Designing a Minibinder Against Vallitalea Thymidine Kinase

A binder for this site on Vallitalea thymidine kinase had to solve a problem of mixed chemistry. Acidic and basic side chains lay among aromatic and aliphatic ones, so covering the nonpolar surface risked burying a charge without a partner. Every structure and effect described here was computed rather than measured.

Target sequence: MINVITGPINSGKTSKMIKSYERIQKGDGFVSIKNMERDKVHSYEIMQLSNRKKQLFILREDYLTKDWCESYKMGHYSFSTPVLEHIENTIRELIKSRVTPIYLDEIGRLELQNKCFHKILVELLNSECELYITVREDFLDDLINKYNLTGKINVIYV

Starting binder, 79 residues: MTKKIEVTLTKEEFIEHVKKSAFNPSGLKESDIEQIGKGNDEYVSMVMLNLDGVDYDIYEVEKDEDGNYIVTFYVEVEN

Predicted structure:
Amino acid sequence: MINVITGPINSGKTSKMIKSYERIQKGDGFVSIKNMERDKVHSYEIMQLSNRKKQLFILREDYLTKDWCESYKMGHYSFSTPVLEHIENTIRELIKSRVTPIYLDEIGRLELQNKCFHKILVELLNSECELYITVREDFLDDLINKYNLTGKINVIYV
Amino acid sequence: MTKKIEVTLTKEEFIEHVKKSAFNPSGLKESDIEQIGKGNDEYVSMVMLNLDGVDYDIYEVEKDEDGNYIVTFYVEVEN
């Protein structure tokens, strides 16, 4: 079963995903932690639910360091290739071990472009694992169309 | 090498050039357009600007005194 948590920007989609993990007390996955500096986004960290370990995944370009390994630039954001590969490899291990549900936060425009989490999302959709994803409401119909999800999802509005 | 490009568009032109991109959300609302015009990072990052069939990731948006959208993006150029 595929569960899609959706709503406007800042509607509590990530909080809802974390609360679902805490209630179900099974599975594993990744949530996105936004870090603000004043009125701008500084960075996004990715946190694994089972161990609460965080890695810096996305940086606003203003804050790049010389040792940052970029995989993709989107506007003023830079994405870490090593962290993306870690997320993908961890999720592949979860699928192989039949860990369920699997949680993956922040599906959106990049996935519609076949970037970021697209490849691992396809693998998840072809697996037997129960899935929880978050999607901004603006992209919900686009997601359904791209991945042929009509009639296959449980939508959770927040 | 990248080159900074800045274009000034009326609100109506901005919406037109956003709607031309297949990667932009079909559920885009008027309130989203207003937030993009304020330069809100999370809203600016949700859309690409399509100019002459090419999609650009937007770096920054500001509004001028007349309500026009001043859109900044970068392109790769040969030395």

Each design was made from the reference, the best binder so far, and compared with it. Residues belong to the binder unless assigned to the target.

The first design, F23Q/M48Q/D57L/Y59N, was predicted to bind far worse than the reference, with no reliable pose. Loop residues Phe23 and Met48 had rested against target Leu112/Gln113 and Arg109, respectively, while Tyr59 lay on target His76. Amides offered less nonpolar surface, and leucine could not reproduce the salt bridge from Asp57 to target Arg109.

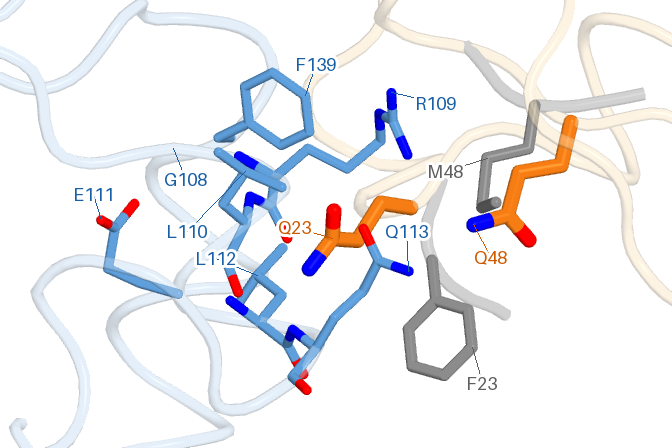
F23Q/M48Q laid onto the reference pose near target Arg109, Leu112 and Gln113, with old side chains gray, new ones orange and target residues blue. These views use one predicted model apiece and draw its polar contacts as dashes; the text counts only contacts that most of the models share.

For G27Y/D41V/S45I/I58Q, predicted affinity fell sharply, and the placement became uncertain. In the third helix, Asp41 had paired with target Arg60 and hydrogen-bonded to target His76, which a valine side chain could not do. Tyrosine may also have strained the loop where the Gly27 backbone bonded to that of target Asp138.

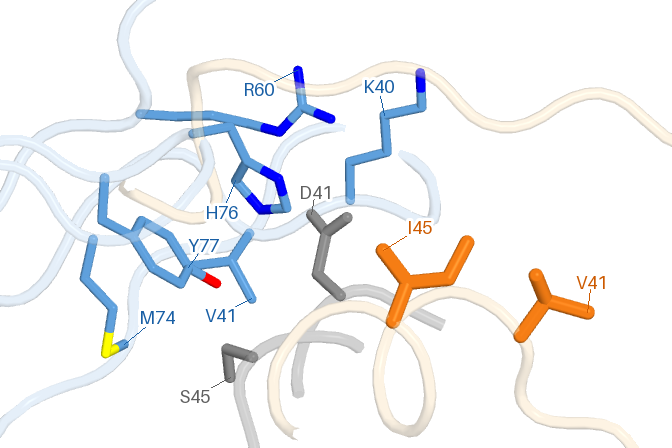
D41V/S45I overlaid on the reference pose near target Arg60, His76 and Tyr77.

With S26A/K29R/E42R/Y43R, the modelled interaction suffered greatly and no dependable complex emerged. Glu42, in the third helix, had formed a salt bridge with target Lys34, so arginine probably brought like charges together. Alanine also removed the hydroxyl of Ser26, a hydrogen-bonding partner of target Asp142.

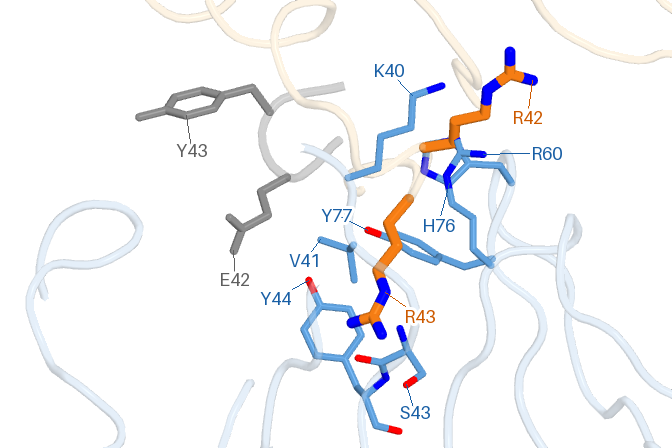
E42R/Y43R overlaid on the reference pose near target Val41, Tyr44 and Arg60.

The computed effect of K29E/E42F/D57E/Y59F was strongly detrimental, leaving the pose unresolved. Loop residue Lys29 had bridged target Glu137 and Asp138, which would be expected to repel glutamate. Phenylalanine at 42 also offered target Lys34 no countercharge.

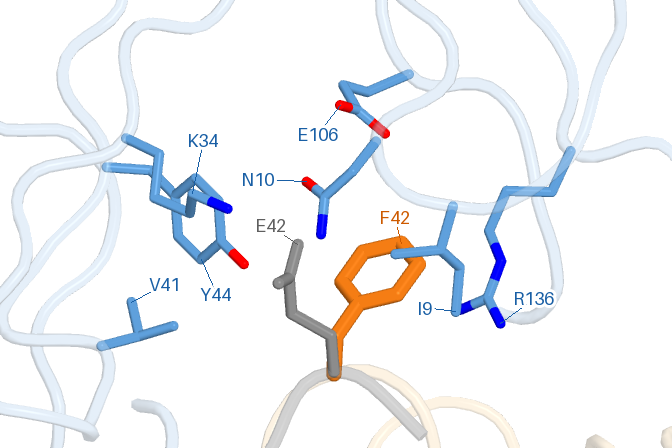
E42F overlaid on the reference pose near target Ile9, Lys34 and Arg136.

F23M/P25S/E42Q/Y43F was likely a far weaker binder, and could not be docked with confidence. Glutamine kept the shape of Glu42 without its charge. Serine replaced the rigid Pro25 ring that had lain against target Asp138 and Phe139, perhaps loosening the loop.

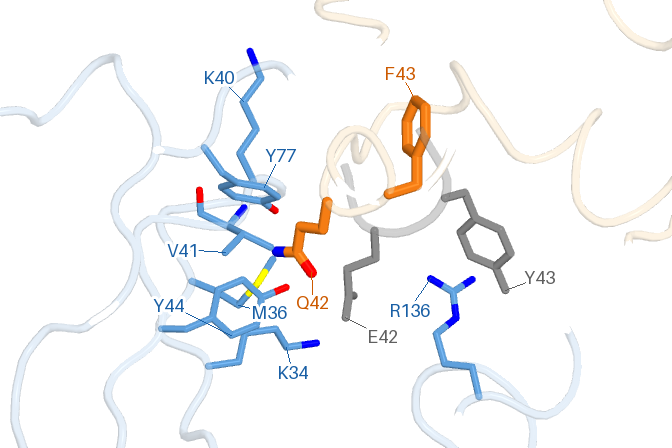
E42Q/Y43F overlaid on the reference pose near target Lys34, Tyr44 and Arg136.

E42A/S45N greatly diminished predicted affinity and gave no trustworthy pose. Alanine removed the carboxylate facing target Lys34 and most of the side chain touching target Ile9. Asparagine, however, also altered the contact of Ser45 with target Tyr77, so neither mutation could be blamed alone.

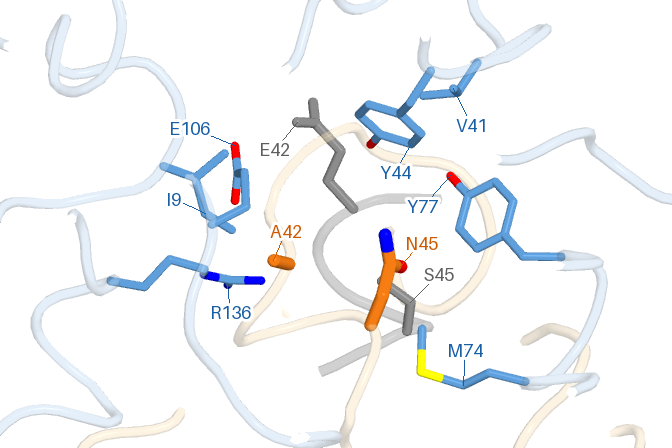
E42A/S45N overlaid on the reference pose near target Ile9, Tyr77 and Arg136.

Under P25F/D41K/D57F/Y59L, the predicted interaction deteriorated severely, with no settled binding mode. Both aspartates had paired with target arginines, Asp41 with Arg60 and Asp57 with Arg109. One charge was now reversed and the other erased, while phenylalanine may have crowded the space Pro25 had filled.

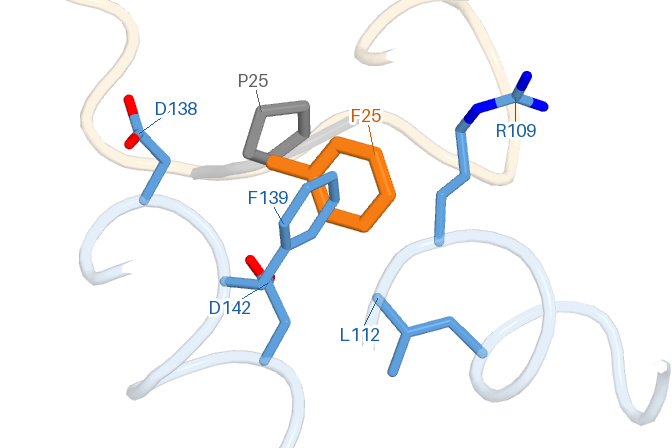
P25F overlaid on the reference pose near target Asp138 and Phe139.

The expected effect of F23V/P25I/Y43K/V47S on affinity was heavily unfavorable, and the pose was uncertain. Valine offered target Leu112 less surface than Phe23 had. Lysine put a charge where the Tyr43 ring had met target Ile9, plausibly a poor match for a hydrocarbon neighbor.

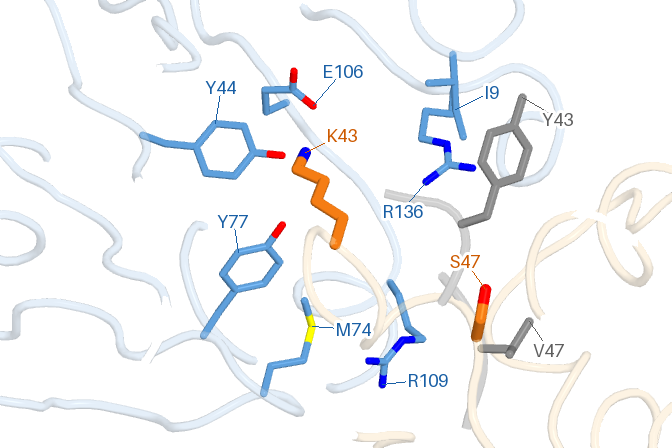
Y43K/V47S overlaid on the reference pose near target Ile9, Arg109 and Arg136.

F23T/D41L/E42I/Y59K was predicted to fall far below the reference and lacked a credible pose. Two adjacent helical acids became hydrocarbons, presumably leaving target Arg60 and Lys34 unpaired. The aromatic rings that had covered target Leu112 and His76 disappeared as well.

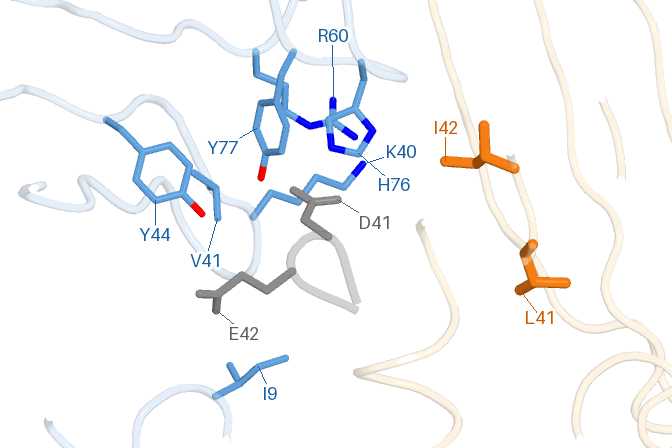
E42I/D41L overlaid on the reference pose near target Ile9, Arg60 and His76.

Predicted affinity dropped steeply for N24F/P25Q/D32E/M48K, whose position on the target was unclear. Lysine placed a positive charge where Met48 had leaned on target Arg109. Glutamate preserved the negative charge of Asp32 near target Asp138, so this design may have added one repulsion without relieving another.

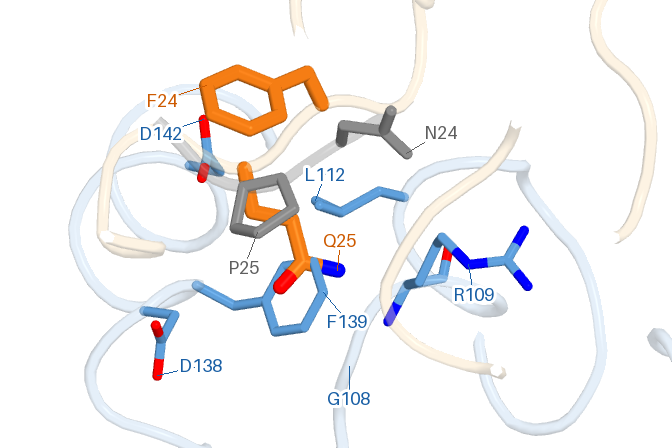
P25Q/N24F overlaid on the reference pose near target Arg109, Phe139 and Asp142.

The modelled interaction was badly impaired by K29I/E42M, and no firm pose was found. Both substitutes could offer nonpolar packing, but neither could form salt bridges. The lost pairings, Lys29 with target Glu137 and Asp138 and Glu42 with target Lys34, were a plausible cause.

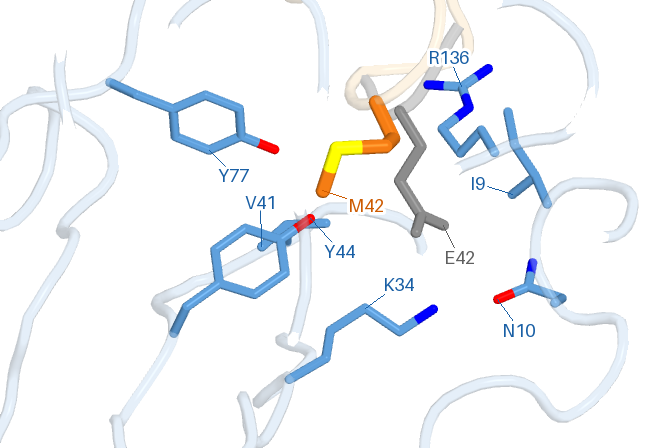
E42M overlaid on the reference pose near target Ile9, Lys34 and Arg136.

D41E/E42A/Y43Q/D57H had a large adverse effect on computed affinity and yielded no convincing complex. Position 41 stayed acidic, but the acids facing target Lys34 and Arg109 were removed, along with the ring against target Ile9. Their separate contributions could not be distinguished.

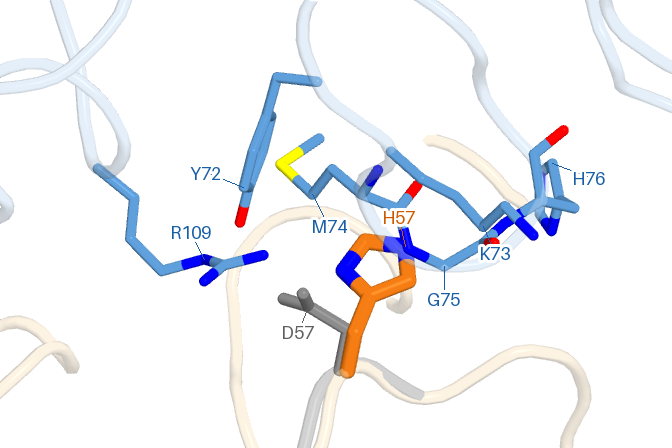
D57H overlaid on the reference pose near target Tyr72, Met74 and Arg109.

F23E/Y43D likely bound far less well than the reference, again without a reliable pose. Carboxylates replaced the rings against target Leu112 and Ile9. Stripping water from a charge beside a nonpolar side chain is costly, which may explain the result.

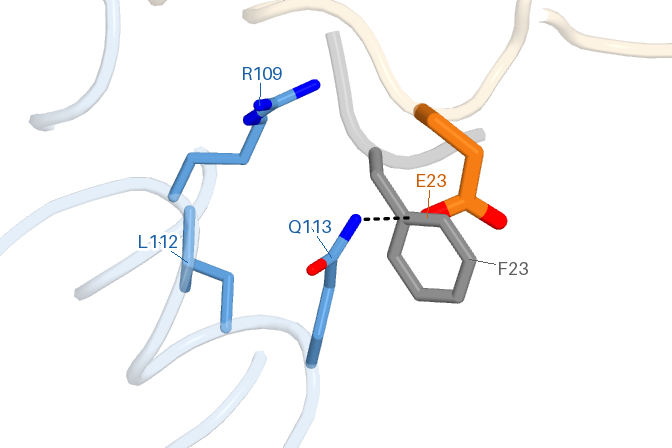
F23E beside target Arg109, Leu112 and Gln113.

K29A/Y59R diminished predicted affinity, though more moderately. In the fourth strand, Arg59 kept the backbone hydrogen bond to target His76 and gained salt bridges with target Glu61 and Asp62, while Glu42 gained a hydrogen bond to target Asn10. Ala29, however, made no steady contact, and the hydrogen bonds from Gly27 to target Asp138 and from Asp41 to target His76 vanished. The new contacts apparently did not repay these losses.

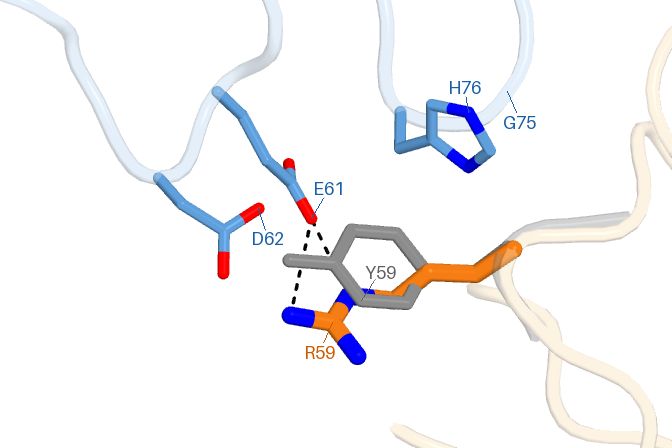
Y59R beside target Glu61, Asp62 and His76.

With D32H/Y43L/I58P/Y59W, the predicted interaction weakened drastically and the pose became doubtful. Histidine removed the negative charge near target Asp138, but any benefit was hidden. Proline may have distorted the backbone next to the hydrogen bond between residue 59 and target His76, or tryptophan may have been too bulky there.

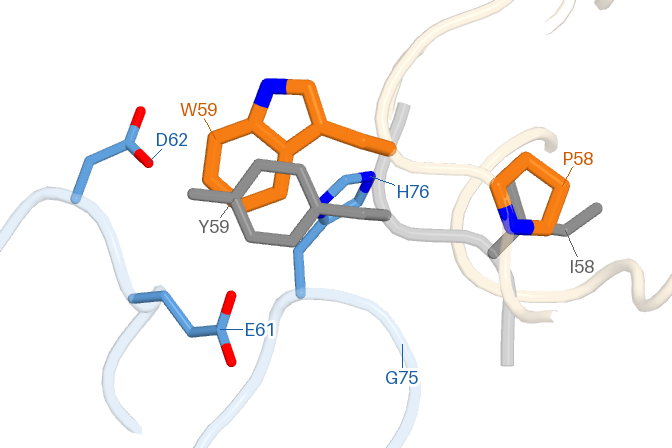
Y59W/I58P beside target Glu61, Gly75 and His76.

The expected effect of N24A/D32S/D41E/S45Q was beneficial, and it became the reference. In the second helix, Ser32 turned a like-charge encounter with target Asp138 into a hydrogen bond. The longer Glu41 retained the salt bridge to target Arg60 and hydrogen-bonded to target Tyr77 in place of His76. Gln45 still lay against target Tyr77 and reached target Tyr44, although its backbone bond to target Arg109 was absent. Ala24 only grazed the target, and Lys29 lost its salt bridge to target Asp138. Relieved repulsion and longer polar reach probably helped, but no mutation was isolated.

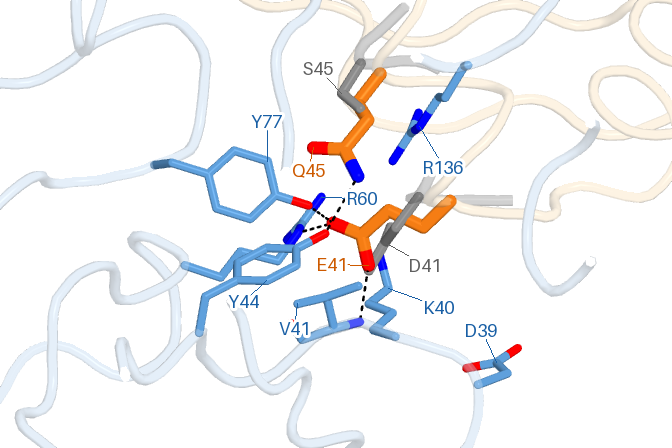
D41E/S45Q beside target Tyr44, Arg60 and Tyr77.

G37L/I70V was predicted to bind better than this reference and replaced it. Neither position, in the second helix and fifth strand, touched the target steadily before or after, though Glu41 regained packing against target His76. Direct contacts did not explain the gain. Leucine favors helices more than glycine does and may have steadied the fold.

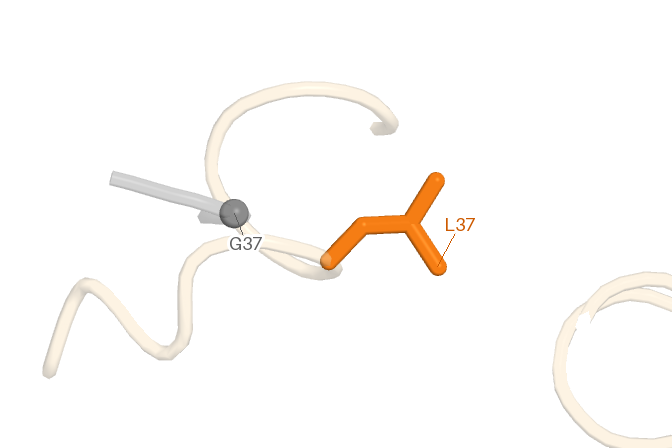
G37L, with no target residue close enough to be drawn.

F23W/S26A/L28K/E41A sharply reduced predicted affinity, and no dependable pose remained. The alanines removed the Ser26 hydroxyl near target Asp142 and the Glu41 carboxylate linking target Arg60 and Tyr77. Tryptophan may also have fitted poorly against target Leu112.

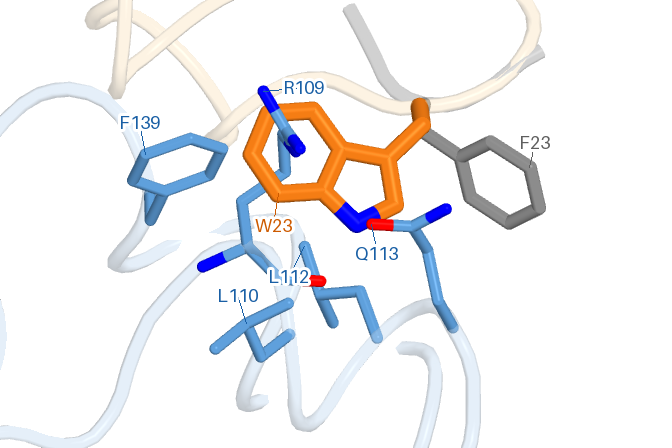
F23W overlaid on the reference pose near target Leu112 and Gln113.

The modelled interaction suffered with Y43S/V47I/I58V/Y59H, though the binder stayed docked. His59 preserved the hydrogen bonds to target Glu61 and His76 and added one to target Gly75, but no longer packed against that glutamate. Ser43 exchanged packing on target Ile9 for a hydrogen bond to target Arg136, which also gained Ser32 as a partner and lost the Glu42 backbone. Positions 47 and 58 kept their contacts. The added hydrogen bonds seemingly did not compensate for the two tyrosine rings.

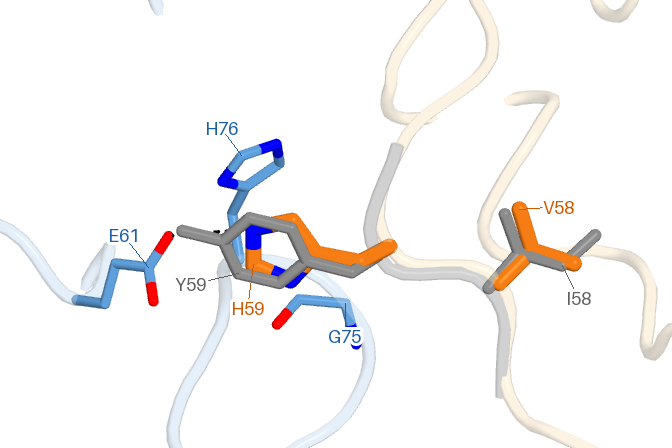
Y59H/I58V beside target Glu61, Gly75 and His76.

The best design was therefore N24A/D32S/G37L/D41E/S45Q/I70V, predicted to bind far better than the start through a confidently modelled interface.

Final binder: MTKKIEVTLTKEEFIEHVKKSAFAPSGLKESSIEQILKGNEEYVQMVMLNLDGVDYDIYEVEKDEDGNYVVTFYVEVEN

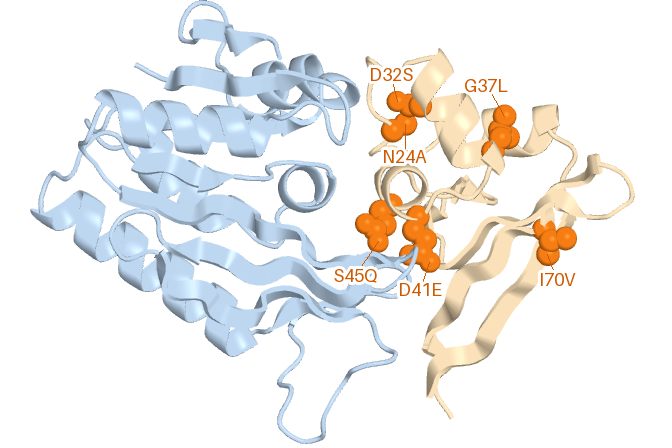
The final complex, with the target pale blue, the binder pale orange and side chains differing from the start as orange spheres.

The predictions favored acids at binder positions 41, 42 and 57, facing target Arg60, Lys34 and Arg109. They favored rings at Phe23, Tyr43 and Tyr59 against target Leu112, Ile9 and His76, with Pro25 and Met46 against target Phe139 and Met48 against target Arg109. The target's acidic patch of Glu137, Asp138 and Asp142 was best met by Ser26, the Gly27 backbone, Lys29 and a neutral serine at 32. Glutamine suited position 45 beside target Tyr77, and Leu37 with Val70 helped from outside the interface.

The changes to avoid, by these predictions, were removing or reversing paired charges, placing acids beside the target's acidic patch, and trading aromatic packing for small or charged side chains. Because mutations always came in groups, these preferences remained inferences about each position.